Engineer: A tyrosine, one of an adjacent pair on a helix, marks the site on our target, a peptidase S26 domain-containing protein from Piroplasmida.

The target sequence is MSGGRHSRAKELAWSLLYTLCTVHVVTNYVVDVTMTQGPSMTPTIDERYAVALYVRPHLLRALRSRSPTLYREGDVVIGISPTNASRRICKRVRATEFERHGGRIVPRGHVWLEGDNKANSLDSRYYGAVSSHILLGRVFLILSPNQGVRFV

The starting minibinder, 78 residues long, is MPPGELLSMPAHIQVRVKPELKERVVDIAKEFFKSRGTRYEIPPLEYSVNIFADSLEDAEELAKILEKEFGDDAEVDQ

This is the structural model for those sequences.
């Protein structure tokens, strides 16, 4: 190992690098976390700040290797907003490809998203079905001050 | 409005205000875009005001107007 300060600092620097790389891989392929805010998923997710943990598509595909679709009706998902790419959305999947919803058939590779709070949710009722490629993963856990720990 | 038409509009402003201020925000937005001749849409949501427009420049100017008019009473995001 090291007998000097510079050698320990170098070891700490390499350890930090490996830790950051490991976190990067985990959050891209396994699980990630995001903050949520807003009324569109009430009462499932409190409108104040909450933390959502979600399974990334790579792991989700492995967990659902026998499913014809990666996402299913009822899934709560995190995605890139189709109306503003700098923002994220949290909505529920109401239909997947080739299913009818709201008088329309969902196209291949698309999902129909709706918030649980229908009166206060900008979702597929206004912008249509979205490509499943904008989805970042499936939420399985919500942590909030008012609701505590909620499994989804 | 047919689903998907909102995605053809490049500008999106979200304004979070108290419910009693919502109508004022909508009125100001409508008057601004009508005076400019800019195509716009405002979906009928209960709590947040979501404003879509064909002009990013006009939307940016409207956002400044709303920030000046409402100050701390409104959170204006682009």

Analyst: Every structure here is a computer model, and every effect on binding is predicted from those models rather than measured. Swaps are always in the binder, and each variant is compared with the best design so far, the template.

Engineer: What comes of glycine 4 to lysine in the first helix, with tyrosine 47 to valine in a loop?

Analyst: The starting binder has no reliable placement on the target, so neither old residue has known contacts. Predicted binding is weaker. The variant is also hard to place, leaving the cause open.

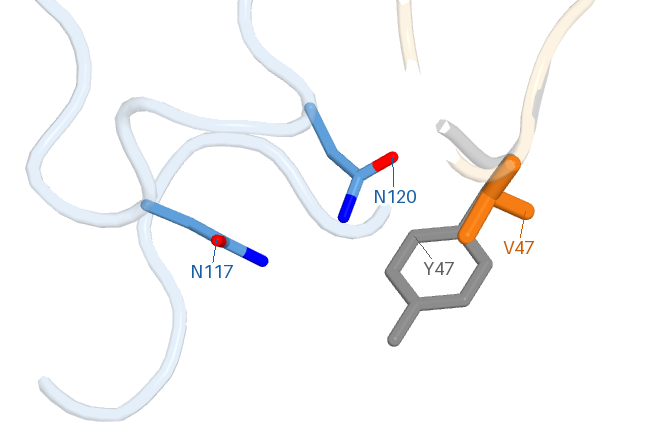
Tyrosine 47 to valine near target Asn117 and Asn120, with the old side chain gray, the new one orange and target residues blue. Each close-up shows one of several predicted models, with close polar atoms joined by dashes; only those that persist from model to model count as bonds in the text.

Engineer: And glutamine 14 to glutamate in the first strand, with glutamate 46 to lysine in a loop?

Analyst: Neither has an established partner beforehand. Predicted binding is about the same, so the template stays. Glu14 forms a salt bridge with target Arg87, and Lys46 rests on target Ala119 with a hydrogen bond between their backbones, but these contacts bring no net gain.

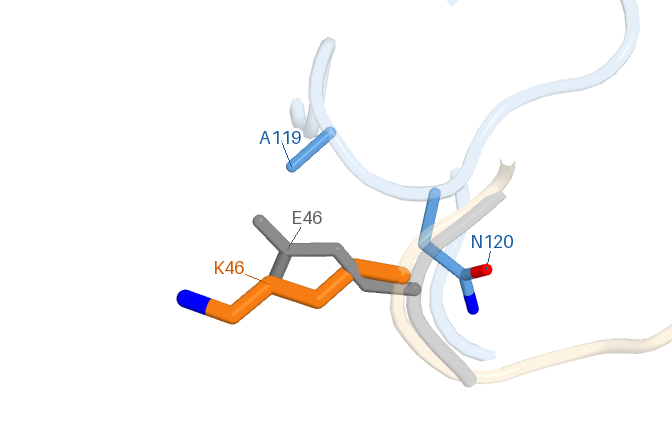
Glutamate 46 to lysine, with target Ala119 and Asn120.

Engineer: What about proline 2 to isoleucine in the opening loop, leucine 7 to tyrosine in the first helix, and glutamine 14 to aspartate?

Analyst: Their original contacts are unknown. Together the swaps make predicted binding weaker, and there is no dependable arrangement to explain why.

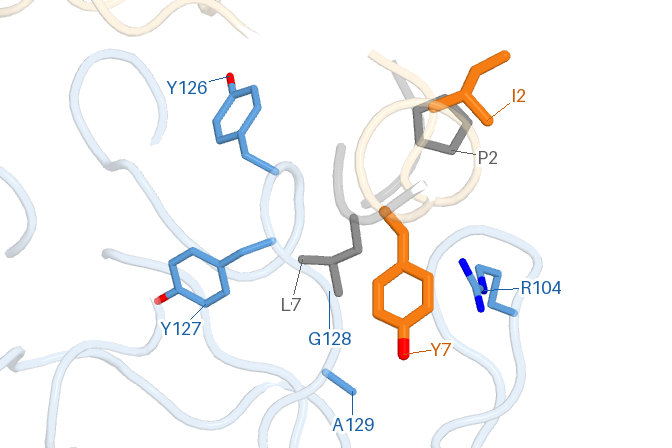
Leucine 7 to tyrosine and proline 2 to isoleucine near target Arg104, Tyr126 and Tyr127, with the old binder laid onto the new pose.

Engineer: Glutamine 78 to phenylalanine, at the binder's tail?

Analyst: Gln78 has no known partner. Predicted binding hardly moves. The new ring only grazes target Asn84, probably burying too little surface to matter.

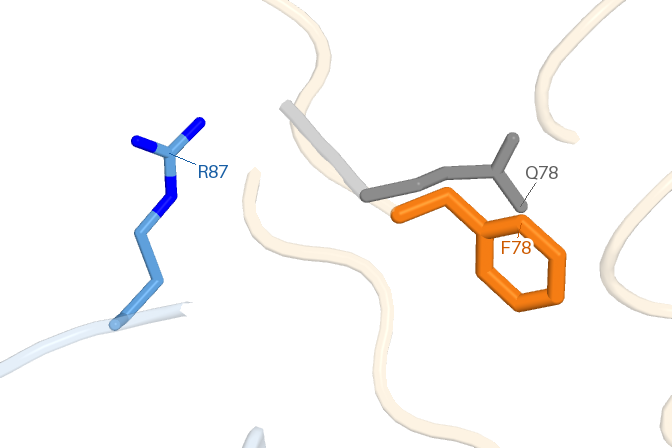
Glutamine 78 to phenylalanine, with target Arg87.

Engineer: And glutamine 78 to glutamate?

Analyst: Starting from the same unplaced glutamine, predicted binding is essentially unchanged. The added negative charge leaves the binder's position unresolved.

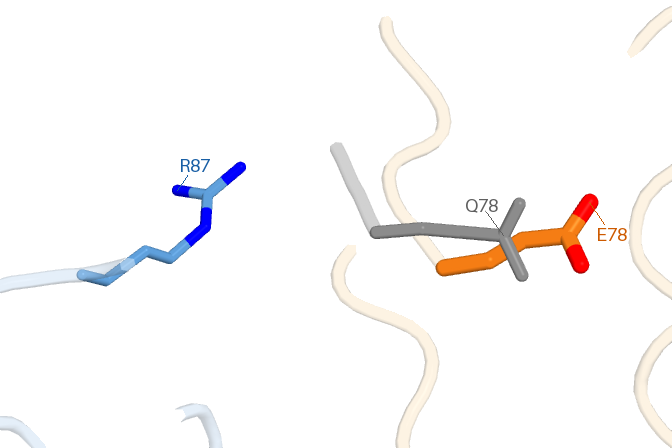
Glutamine 78 to glutamate, with target Arg87.

Engineer: How about glutamine 14 to tryptophan, with asparagine 50 to tryptophan in the third strand?

Analyst: Neither amide has contacts to go by. Predicted binding comes out weaker. With the docking still uncertain, neither bulky ring can be singled out.

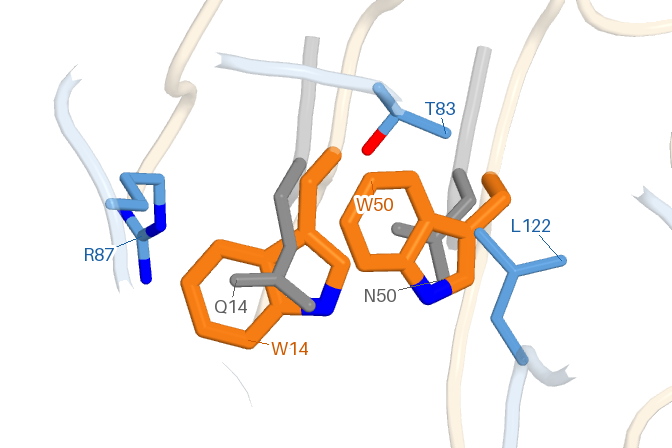
Asparagine 50 to tryptophan and glutamine 14 to tryptophan, with target Thr83, Arg87 and Leu122.

Engineer: Proline 2 to leucine?

Analyst: What Pro2 touches is unclear. Predicted binding stays level, and the more flexible residue brings no settled placement.

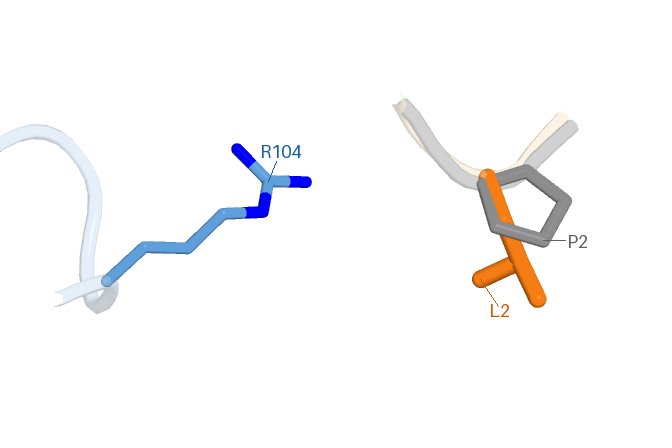
Proline 2 to leucine, with target Arg104.

Engineer: Histidine 12 to phenylalanine in the first strand, with aspartate 77 to leucine in the fourth?

Analyst: Neither has defined partners in the template, which is still the starting design. The pair gives weaker predicted binding. Two polar side chains become hydrophobic, but the modelled complex is too uncertain to supply a reason.

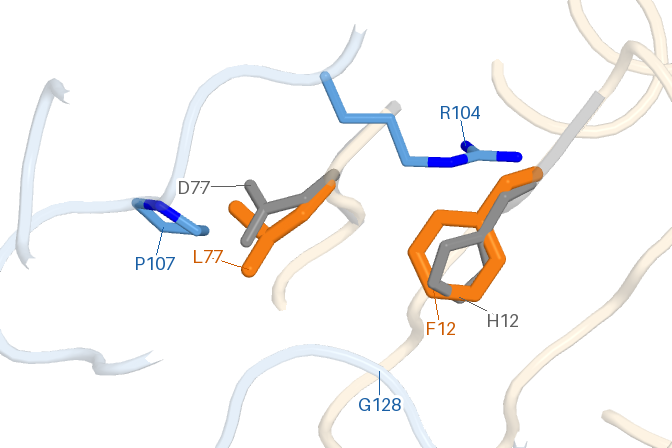
Histidine 12 to phenylalanine and aspartate 77 to leucine near target Arg104, Pro107 and Gly128, with the old binder laid onto the new pose.

Engineer: What about proline 43 to isoleucine in the second strand, glutamate 46 to lysine, and glutamine 78 to phenylalanine?

Analyst: All three begin without known contacts. Predicted binding is far stronger, and this variant becomes the template. Ile43 lies against target Leu122 and Tyr126, Lys46 sits on target Ala119 and bonds to it backbone to backbone, and Phe78 brushes target Asn84.

Isoleucine suits a strand and offers a branched hydrocarbon to that leucine and tyrosine surface. Since the other two swaps appear in earlier variants without benefit, Ile43 is a plausible contributor. No variant isolates it, though, and the gain may need the combination.

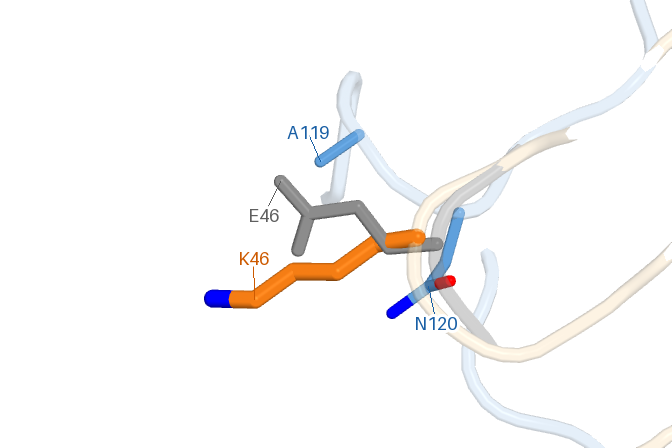
Glutamate 46 to lysine, with target Ala119 and Asn120.

Engineer: Tyrosine 47 to serine?

Analyst: Tyr47 leans on target Asn120 and hydrogen bonds to it through the backbone. Predicted binding is stronger with serine, which is carried forward. Ser47 keeps the backbone bond and adds another hydrogen bond to Asn120, while binder Lys46 gains a backbone bond to the same residue. The likely reason is that a small hydroxyl side chain lets the loop settle against the polar asparagine better than a large ring does.

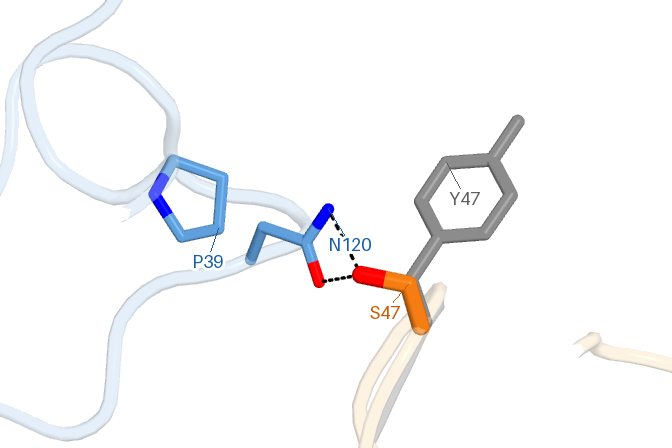
Tyrosine 47 to serine, with target Pro39 and Asn120.

Engineer: Phenylalanine 78 to leucine?

Analyst: Phe78 only skims target Asn84. There is no real change in predicted binding. Leu78 just reaches target Asn84 and Arg87, suggesting that the aromatic ring contributes little at this edge.

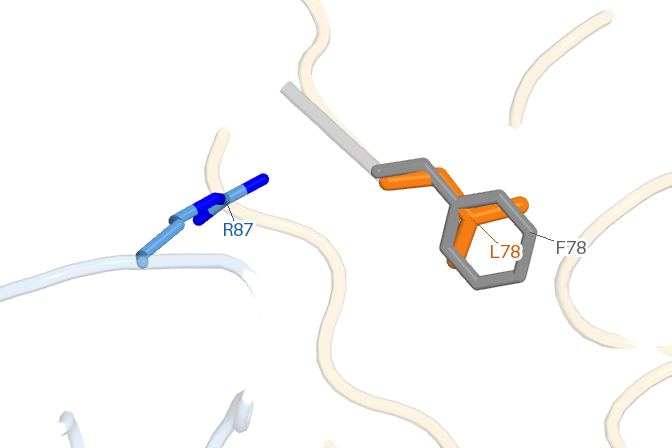
Phenylalanine 78 to leucine, with target Arg87.

Engineer: Glutamine 14 to glutamate, with glutamate 41 to histidine in the second strand?

Analyst: Neither old residue keeps a consistent contact with the target. Predicted binding is stronger, and both swaps join the template. The new residues make no lasting contact either, so the interface does not explain the gain, and neither swap can take the credit alone.

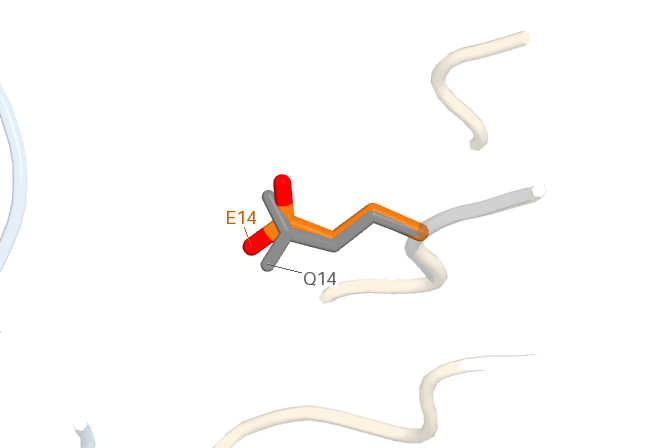
Glutamine 14 to glutamate, with no target residue close enough to draw.

Engineer: Phenylalanine 78 to arginine?

Analyst: The ring still just grazes target Asn84. Predicted binding holds steady, so phenylalanine stays. Arg78 lightly touches target Asn84 and Arg87, and Arg87 gains a backbone hydrogen bond from binder His12 and a salt bridge with binder Glu14. Such polar contacts may do little more than replace bonds to water.

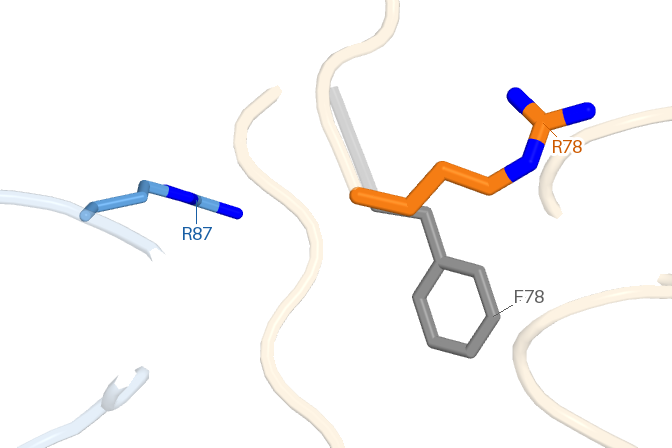
Phenylalanine 78 to arginine, with target Arg87.

Engineer: What about proline 3 to valine in the first helix, isoleucine 43 to valine, and serine 48 to arginine in the third strand?

Analyst: Pro3 nestles against target Arg104, Tyr127 and Gly128, Ile43 covers target Leu122 and Tyr126, and Ser48 scarcely reaches target Asn120. This variant's predicted binding is weaker.

Val3 keeps only Arg104, and binder Leu6 loses Tyr127. Val43 retains both partners, Arg48 meets target Pro39, and binder Lys46 now rests on Asn120. A looser fit of the helix over Tyr127 may outweigh those additions, though the three swaps are not separated.

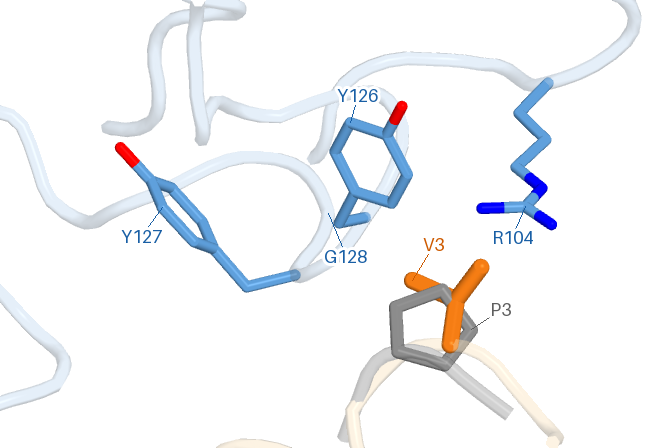
Proline 3 to valine, with target Arg104, Tyr126, Tyr127 and Gly128.

Engineer: Aspartate 77 to glutamate?

Analyst: Asp77 makes a salt bridge with target Arg87. Predicted binding is much the same, and aspartate stays. Glu77 preserves the bridge and also lies along the arginine, so either acid seems able to serve, with no advantage from the extra length.

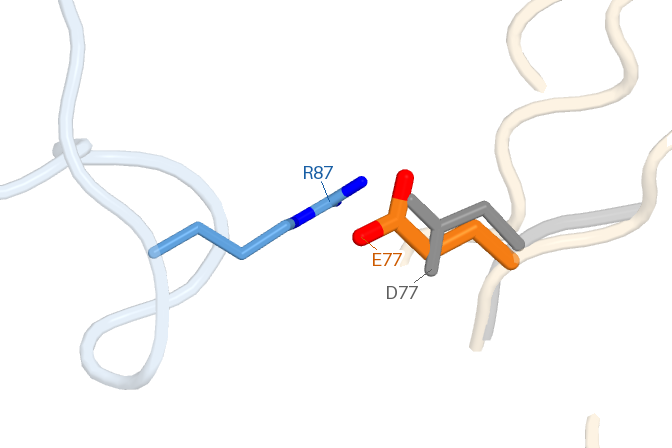
Aspartate 77 to glutamate, with target Arg87.

Engineer: Leucine 6 to methionine in the first helix, with leucine 45 to phenylalanine in a loop?

Analyst: Leu6 contacts target Tyr126 and Tyr127, while Leu45 fits among target Asn120, Ser121, Leu122 and Tyr126. Predicted binding is far weaker.

Both replacements keep those partners, and binder Pro3 and Asp77 even gain packing against target Tyr126 and Arg87, respectively. But binder Ile43 loses Leu122, and binder Lys46 loses both its packing and its backbone bond with target Ala119. The larger ring may wedge its neighbours away, although methionine could share the blame.

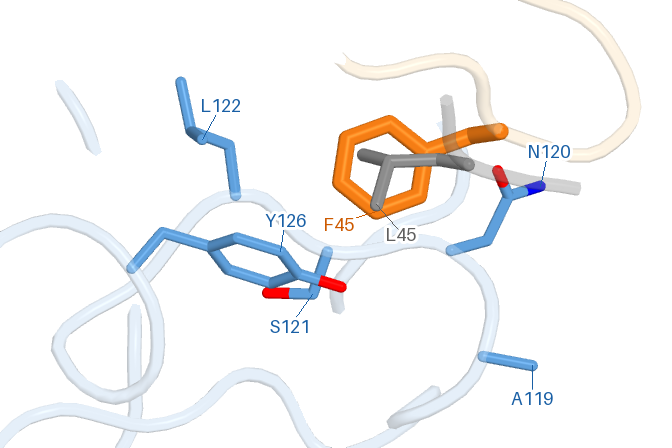
Leucine 45 to phenylalanine, with target Ala119, Asn120, Ser121, Leu122 and Tyr126.

Engineer: And leucine 45 to phenylalanine with aspartate 77 to alanine and phenylalanine 78 to arginine?

Analyst: Leu45 occupies that same niche, Asp77 pairs with target Arg87, and Phe78 skims target Asn84. Weaker predicted binding follows.

Ala77 hardly reaches Arg87, which pairs with binder Glu14 instead, and Arg78 makes a backbone hydrogen bond to Asn84. Phe45 keeps the leucine's partners, but binder Ile43 and Lys46 lose the same contacts as before. Seeing those losses in both Phe45 variants supports the inference that the ring is too bulky here.

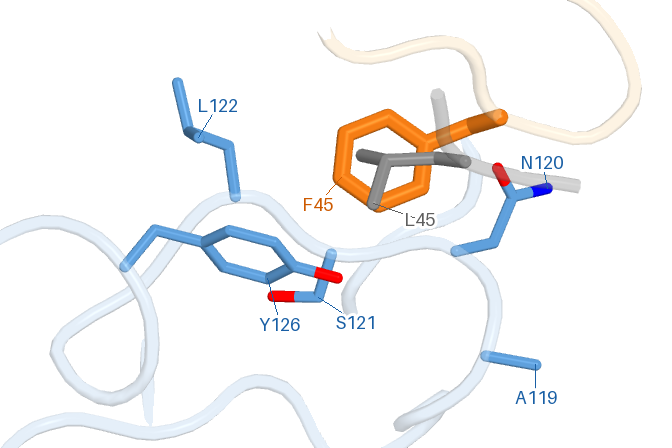
Leucine 45 to phenylalanine, with target Ala119 through Leu122 and Tyr126.

Engineer: What about proline 3 to tyrosine, histidine 12 to threonine, and leucine 45 to asparagine?

Analyst: Pro3 lies against target Arg104, Tyr127 and Gly128, His12 touches and hydrogen bonds to target Thr83, and Leu45 fills its niche. Predicted binding is far weaker, and the binder can no longer be placed reliably. Polar asparagine may be a poor match for target Leu122 and Tyr126, but three contact regions change at once, so the cause is uncertain.

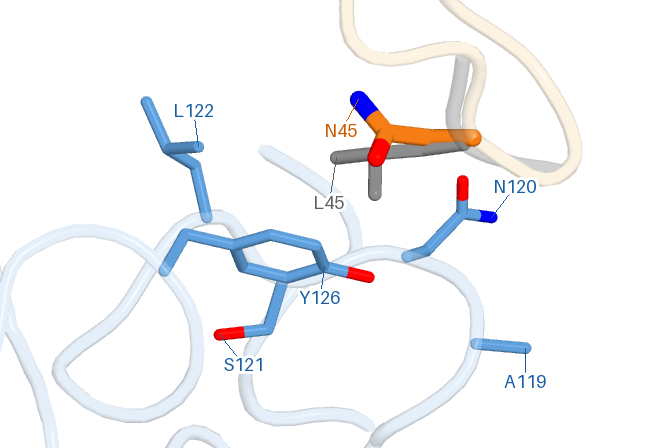
Leucine 45 to asparagine near target Ala119 through Leu122 and Tyr126, with the variant laid onto the earlier design's pose.

Engineer: Which design comes out best overall?

Analyst: The one carrying glutamine 14 to glutamate, glutamate 41 to histidine, proline 43 to isoleucine, glutamate 46 to lysine, tyrosine 47 to serine and glutamine 78 to phenylalanine. Its predicted binding is far stronger than the starting design's, and its interface is modelled with confidence.

Its sequence is MPPGELLSMPAHIEVRVKPELKERVVDIAKEFFKSRGTRYHIIPLKSSVNIFADSLEDAEELAKILEKEFGDDAEVDF

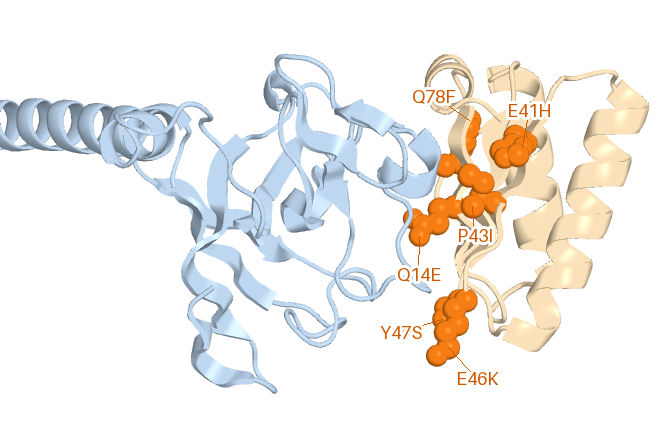
The whole final complex, with the target pale blue, the binder pale orange and side chains that differ from the start as orange spheres.

Engineer: So what does this target want from a binder?

Analyst: The predictions favor moderately sized hydrophobic side chains around its two tyrosines. Binder Ile43 and Leu45 cover target Leu122 and Tyr126. Binder Pro3, Leu6 and Leu7 gather around target Tyr127, with Leu7 also reaching target Pro82.

Beside that patch, they favor close polar pairing: the backbone of binder Lys46 against target Ala119 and Asn120, and a small hydrogen-bonding residue, binder Ser47, at Asn120. Target Thr83 takes a hydrogen bond from binder His12 and packing from both His12 and binder Phe52, while target Arg87 accepts either acid at binder position 77. Binder Glu14 and His41 are favored as a pair for unexplained reasons, and position 78 tolerates varied chemistry.

The predictions argue against a bulky ring or a polar residue at binder position 45, and against replacing Pro3, although those warnings all come from combined swaps. They favor side chains that fit their own spot while leaving their neighbours' packing and backbone bonds intact.